# Designing a minibinder against the toxin RelE

The target is the bacterial addiction module toxin RelE.

Target sequence: MHMKRLFWIGSSREDLKEFPDEVRNEMGHGLYLAQMGERHNHAKTLSGLGSAKIIEIRENDRSGTYRVVYSVEMEEFIFVLHAFQKKSKSGISTPKQDVNLIKRRLKEAESLYKELTRENNNEKKDQI

Starting minibinder: MSEKEKIEKEIKKLLEEKFELLKEKGPKAEKVIKELKKFLANFIFNKEDIEKMKKFLEKLKKV

Computed backbone of the complex, before any changes:
Amino acid sequence: MHMKRLFWIGSSREDLKEFPDEVRNEMGHGLYLAQMGERHNHAKTLSGLGSAKIIEIRENDRSGTYRVVYSVEMEEFIFVLHAFQKKSKSGISTPKQDVNLIKRRLKEAESLYKELTRENNNEKKDQI
Amino acid sequence: MSEKEKIEKEIKKLLEEKFELLKEKGPKAEKVIKELKKFLANFIFNKEDIEKMKKFLEKLKKV
């Protein structure tokens, strides 16, 4: 079975590690499932952020709602873009800073993806 | 095969075995599932460090 390769963009790894233990463990399980080509029960596809498949896992805790956002490229790569706590209770909710950060890190992930796709093709040529 | 790839393959094999055992469901399974999720999170966060992967492998065998 081929596991997708997972990459942390920016500070996403460190930010996720700071979540409450149970939330952090659940998010880690969700990312493992993503590498296996599956989805966590609380995962949702986000639209309107570009051509890549963007997925958000949401977990509730006594301290608030936590989210991790990642992208899936060509069924080979997982890019973890942002991990954050949403403090808004209702209505218009995602802070502008979080949305902007996700968009910026998606561009970083797309650049890395292009490099990895070139490298991946070279590995196939070496296997004759 | 690199040492990292061998360790990852062994961890994957053990994880599949542990989840297979947990299909039987029960009070004991809930505790083991929580421990397994904890190990999976640590594995995901420390995947780049071979020594930490070896430690996680040893702990996973005991779960």

All structures and outcomes here are computed predictions of the interface, untested by experiment.

1. Changing Ile44 to Met, in the binder's second helix, is predicted to be harmless but no improvement. Isoleucine rests against the target's Trp8, Leu31 and Tyr32; methionine keeps Leu31 but trades the aromatic rings for Leu6 and Gln35. One set of contacts seems to offset the other, and the starting design remains the current lead.

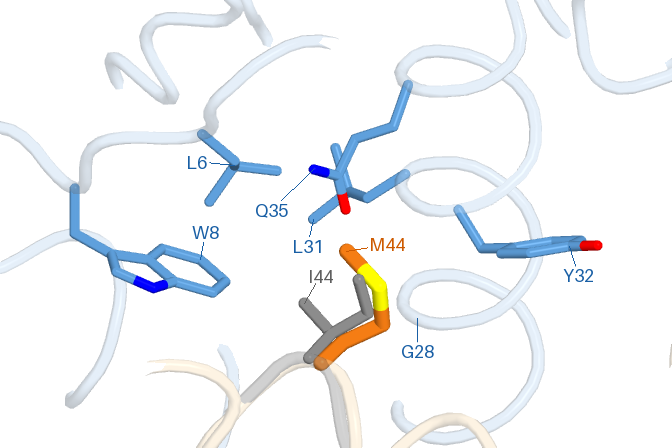
Ile44 to Met near target Trp8, Leu31 and Tyr32, with the old side chain gray, the new one orange and target residues blue. Dashes in these pictures mark polar contacts in a single prediction; the text counts only contacts that most of the models share.

2. Three first-helix changes, Lys6 to Arg, Lys12 to Phe and Lys13 to Ala, are predicted to be very helpful. Lys12 hydrogen-bonds to the backbone of target Met1, whereas phenylalanine nestles among Met3, Tyr32, Gln35 and Met36. Binder Glu16 also gains a hydrogen bond to the Tyr32 backbone. Positions 6 and 13 make no lasting contact, so covering this largely nonpolar patch is the likeliest benefit, though it is not isolated. All three changes enter the current lead.

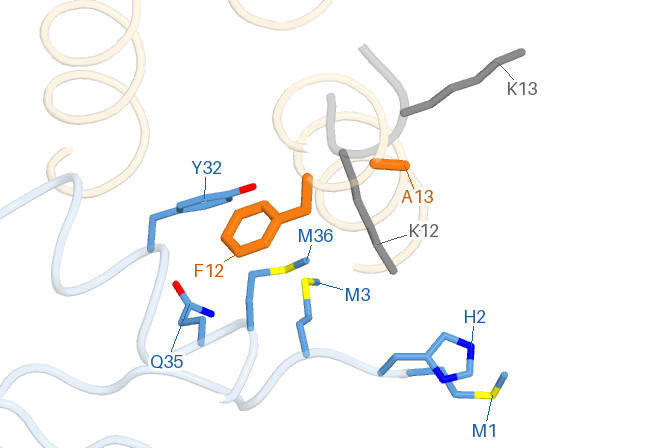
Lys12 to Phe and Lys13 to Ala beside target Met1, Met3, Tyr32 and Met36.

3. Glu8 to Thr, in the first helix, is predicted to be neutral and is not kept. Both side chains touch target Met3. Binder Phe12 gains a backbone hydrogen bond with target Tyr32 while binder Lys47 loses its bond to target Gln35, shifts that may cancel.

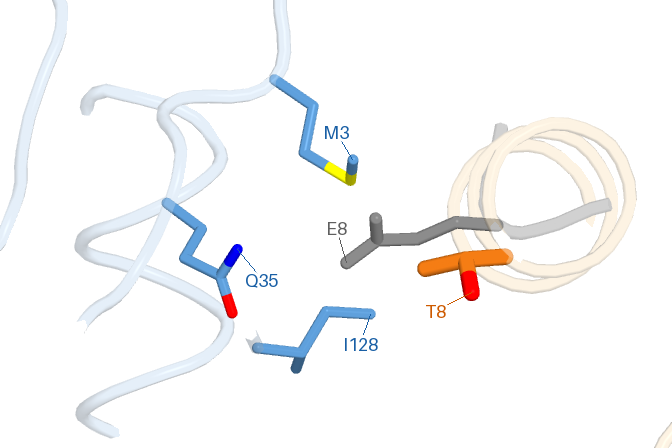
Glu8 to Thr near target Met3 and Gln35.

4. Phe12 to Tyr with Lys37 to Leu is predicted to be very harmful, and the current lead stands. Tyrosine hydrogen-bonds to target Gln35 but loses Met36. In the second helix, leucine still touches target His29 but cannot keep lysine's salt bridge to Glu26. Either loss could be responsible.

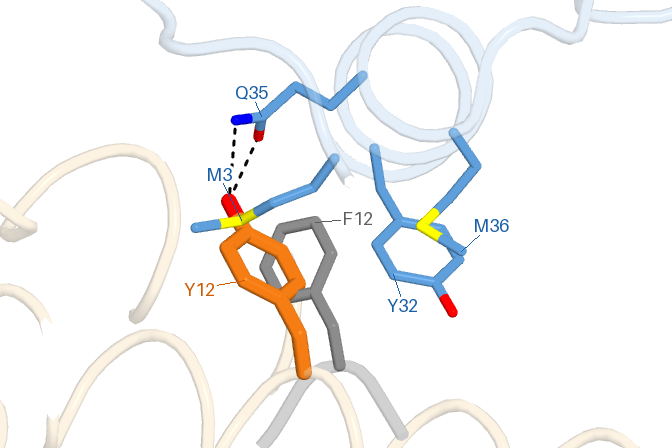
Phe12 to Tyr among target Met3, Tyr32, Gln35 and Met36.

5. The next candidate, Glu5 to His and Phe19 to Met, is predicted to be harmful and is dropped. Both sites lie in the first helix. Glutamate only grazes target Met3, and histidine meets target Arg5 instead. Phe19 lies against the target's His29 and Tyr32, while methionine merely brushes His29, so lost ring contacts plausibly outweigh the new one.

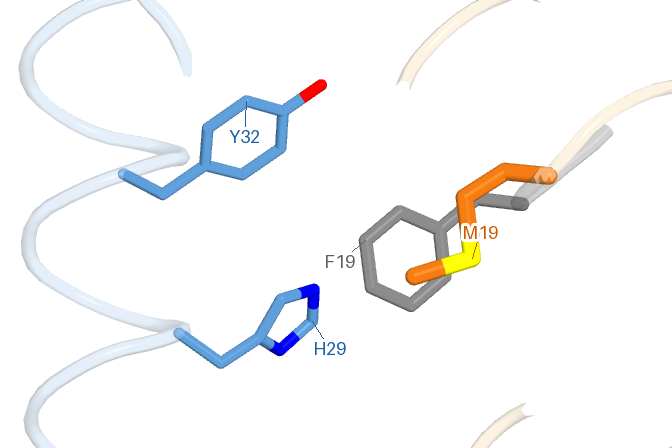
Phe19 to Met beside target His29 and Tyr32.

6. Together, Phe12 to Gln, Lys37 to Arg and Phe45 to Leu are predicted to be harmful, and none is kept. Arginine preserves the salt bridge to target Glu26. Leucine, in the second helix, retains phenylalanine's target neighbors Trp8, Leu16, Lys17 and Arg24. The polar glutamine keeps only Met3 of its former partners, making it the most visible suspect.

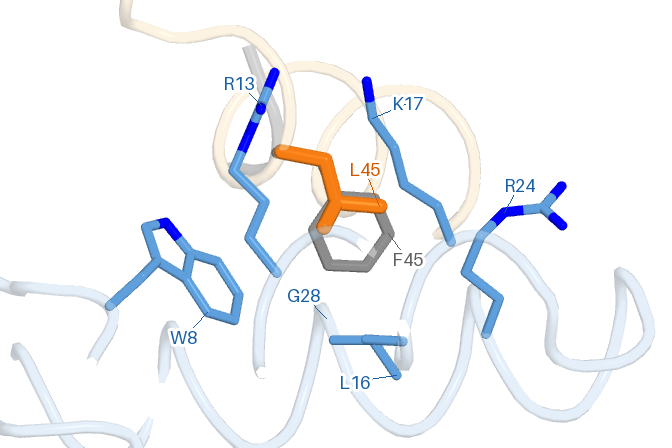
Phe45 to Leu among target Trp8, Leu16, Lys17 and Arg24.

7. Lys9 to Ile in the first helix and Lys55 to Glu in the third are predicted to be helpful, and both join the current lead. Lysine rests on target Met3, while isoleucine only skims Met1 and Met3; position 55 has no lasting contact either way. The contacts do not explain the gain.

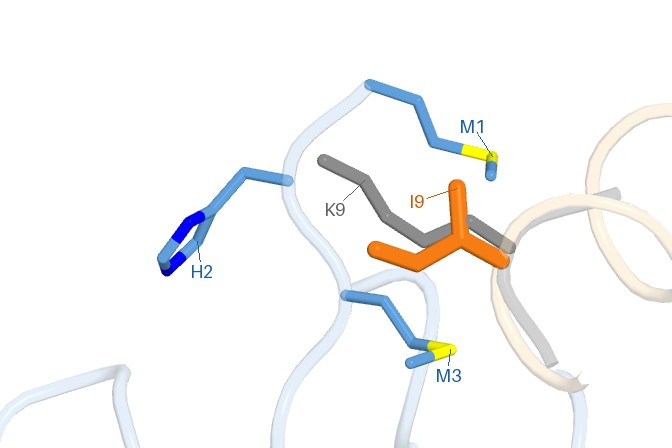
Lys9 to Ile near target Met1, His2 and Met3.

8. On its own, Phe19 to Val is predicted to be harmful, so phenylalanine stays. Valine loses the target's His29 and Tyr32, and the binder's Glu16 and Ile44 also lose their contacts with Tyr32. As with methionine, the inference is that bridging these two rings takes a large, flat side chain.

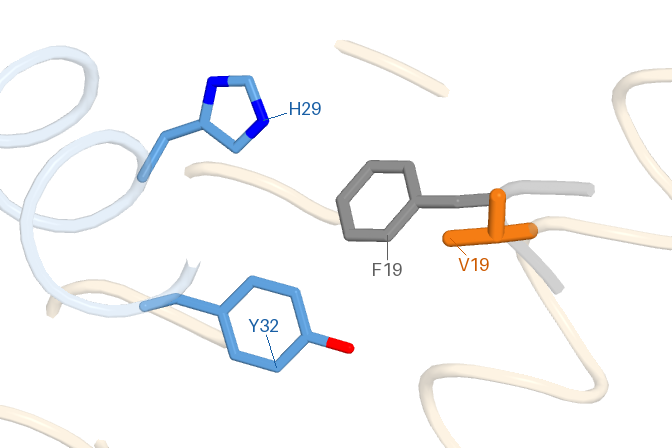
Phe19 to Val beside target His29 and Tyr32.

9. Lys37 to His is predicted to be severely harmful and is discarded. Histidine hydrogen-bonds to target His29 but gives up the salt bridge to Glu26, and several other contacts lapse. Shorter and mostly uncharged, it apparently cannot replace a long, positive side chain.

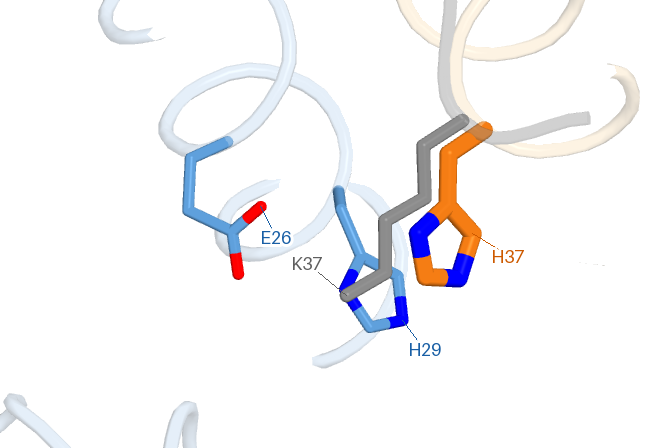
Lys37 to His facing target Glu26 and His29.

10. The combination of Ala41 to Ser, Phe45 to Ile and Lys62 to Ser is predicted to be harmful, leaving the current lead unchanged. In the second helix, Ser41 keeps alanine's contact with target Asn25 and adds hydrogen bonds to it and the Arg24 backbone. Ile45 keeps phenylalanine's neighbors, and position 62, in the third helix, stays clear of the target. Binder contacts with target Trp8 and Gln35 lapse elsewhere, but the blame cannot be assigned.

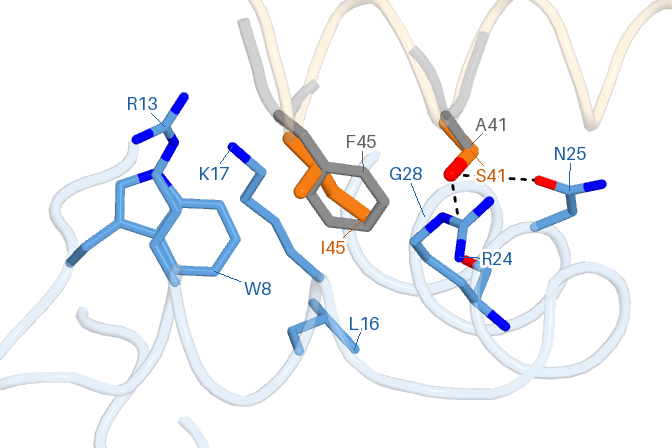
Phe45 to Ile and Ala41 to Ser near target Trp8, Arg24 and Asn25.

11. Asn42 to Glu and Lys47 to Gln are predicted to be helpful, giving a new current lead. Position 42, in the second helix, makes no lasting contact. In the following loop, glutamine keeps lysine's hydrogen bond to target Gln35 but leaves Leu6. Binder Ile9 and Ile44 gain target Met3 and Gly28 respectively, while binder Glu8 loses Met3 and Gln35. The binder may sit better overall, though neither change can be credited alone.

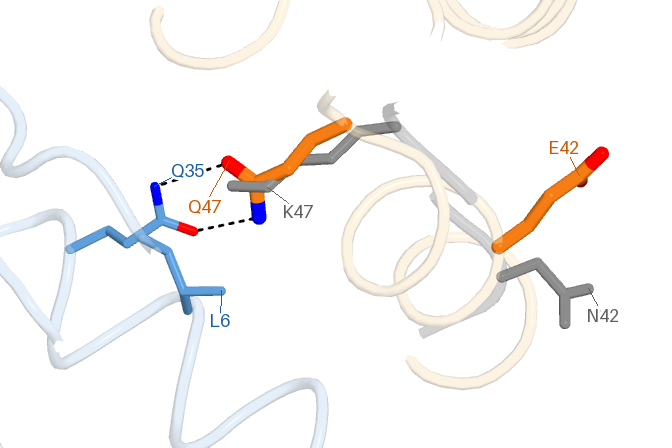
Lys47 to Gln and Asn42 to Glu, with target Leu6 and Gln35.

12. Made singly, Phe45 to Ile is predicted to be very harmful and is not adopted. Isoleucine touches the same target residues and keeps the backbone hydrogen bond to Arg13, but binder Ile44 loses target Trp8 and Gly28. A smaller aliphatic group probably fills this site less fully than the ring, consistent with the earlier leucine and isoleucine candidates.

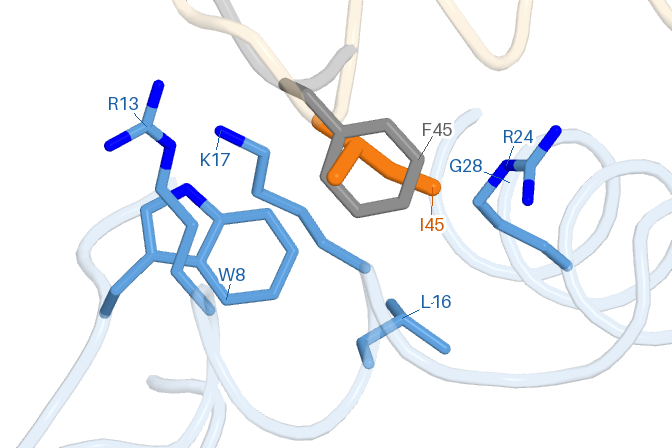
Phe45 to Ile among target Trp8, Arg13, Leu16, Lys17 and Arg24.

13. Leu15 to Asn, in the first helix, is predicted to do great harm and is set aside. Leucine lies against target Tyr32; with asparagine, the binder has no reliable modelled placement. A small polar amide is presumably a poor cover for that ring.

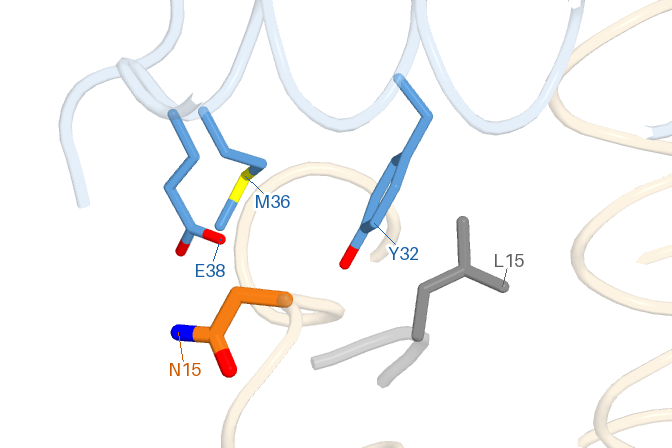
Leu15 to Asn, overlaid on the earlier design's pose, near target Tyr32 and Met36.

14. Ala13 to Trp with Ala41 to Leu is predicted to be very harmful, and both alanines remain. They sit against target Met1 and Asn25 respectively, and the bulkier candidate cannot be placed with confidence. Crowding at either site is a plausible cause.

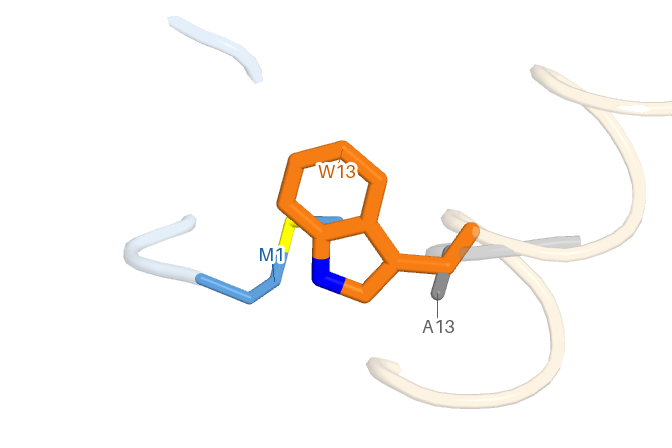
Ala13 to Trp, overlaid on the earlier design's pose, beside target Met1.

15. Changing Leu40 to Gly in the second helix is predicted to be highly harmful, so leucine stays. Glycine gives up the contacts with target His29 and Tyr32, and binder Ile44 loses target Gly28. Removing the side chain probably leaves a gap and may also loosen the helix.

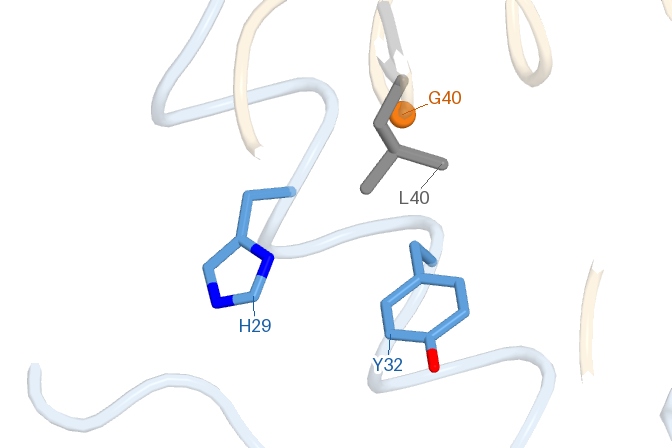
Leu40 to Gly beside target His29 and Tyr32.

16. Ile9 to Leu, Leu15 to Asp and Lys34 to Glu are jointly predicted to be very harmful and are dropped. The original residues meet target Met3, Tyr32 and Glu22 respectively, the last through a salt bridge from the second helix. No dependable pose emerges. Both a charge against Tyr32 and an acid facing Glu22 could be costly.

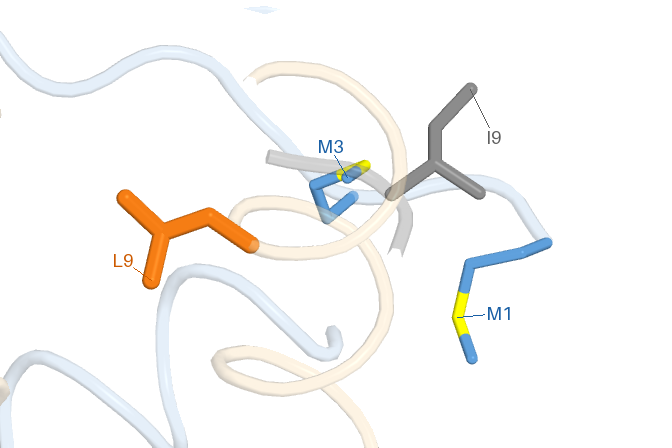
Ile9 to Leu, overlaid on the earlier design's pose, near target Met1 and Met3.

17. Leu15 to Gln is predicted to be very harmful, and the current lead holds. With leucine no longer against target Tyr32, the binder's placement again becomes uncertain. Glutamine is longer than asparagine, so polarity seems a likelier problem than reach.

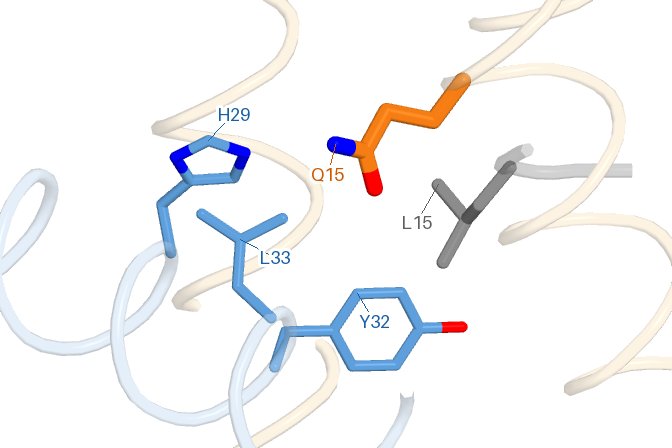
Leu15 to Gln near target His29, Tyr32 and Leu33.

18. Glu8 to Asp is predicted to be helpful and is carried into the current lead. The side chain shortens while keeping its charge, and both versions only graze target Met3. The contacts offer no explanation for the improvement.

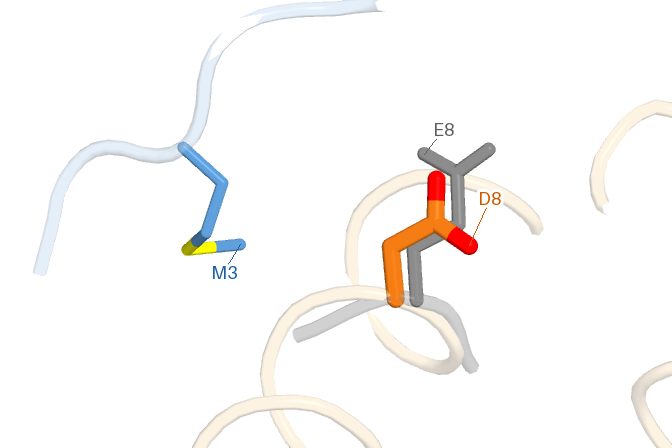
Glu8 to Asp near target Met3.

19. Phe12 to Met, Lys38 to Leu and Leu40 to Glu are predicted to be very harmful as a set, and none is kept. Met12 retains target Met3 and Met36 but loses Tyr32 and Gln35. Leu38, in the second helix, touches target Asn25 as lysine does. Glu40 keeps leucine's partners and hydrogen-bonds to His29, but brings a charge against Tyr32. Poorer nonpolar cover of that tyrosine is a reasonable inference, though no single cause is isolated.

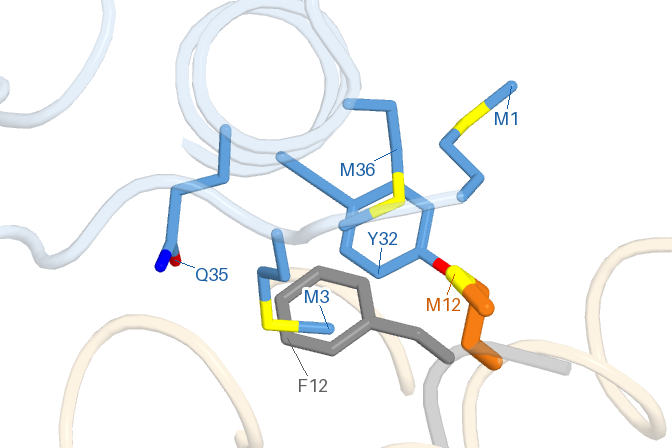
Phe12 to Met among target Met3, Tyr32, Gln35 and Met36.

The best design is candidate 18, predicted to be far better than the start, with a confidently modelled interface. It carries Lys6 to Arg, Glu8 to Asp, Lys9 to Ile, Lys12 to Phe, Lys13 to Ala, Asn42 to Glu, Lys47 to Gln and Lys55 to Glu.

Final sequence: MSEKERIDIEIFALLEEKFELLKEKGPKAEKVIKELKKFLAEFIFNQEDIEKMKEFLEKLKKV

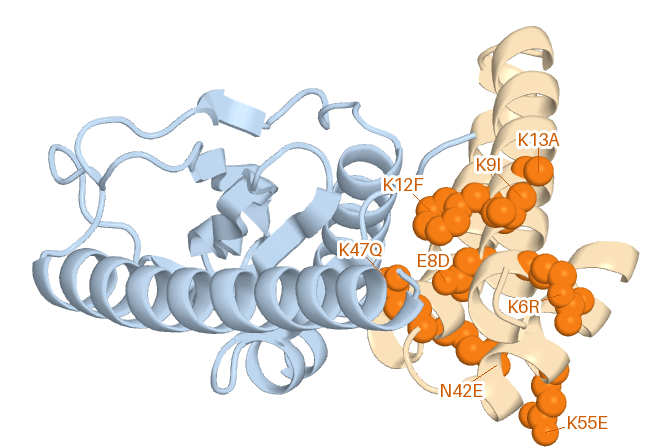
The whole final complex, with the target pale blue, the binder pale orange and side chains that differ from the start as orange spheres.

The predictions favor a binder that surrounds target Tyr32 with nonpolar side chains: phenylalanine at positions 12 and 19, leucine at 15 and 40, and isoleucine at 44, where methionine is also tolerated. Phe12 extends this cover to target Met3 and Met36, while Phe45 fills a second site among target Trp8, Leu16, Lys17 and Arg24. Around these contacts, the favored design has a long, positive side chain at 37 for target Glu26, Lys34 opposite target Glu22, and Gln47 hydrogen-bonded to target Gln35. Small residues at 13 and 41 look prudent, though they were enlarged only in combination.

The predictions disfavor polar residues at 15, smaller nonaromatic ones at 19 and 45, glycine at 40 and loss of the charge at 37. Every candidate that replaces Phe12 also fares worse, always alongside other changes. New hydrogen bonds do not rescue candidates that give up ring contacts or the salt bridge to target Glu26.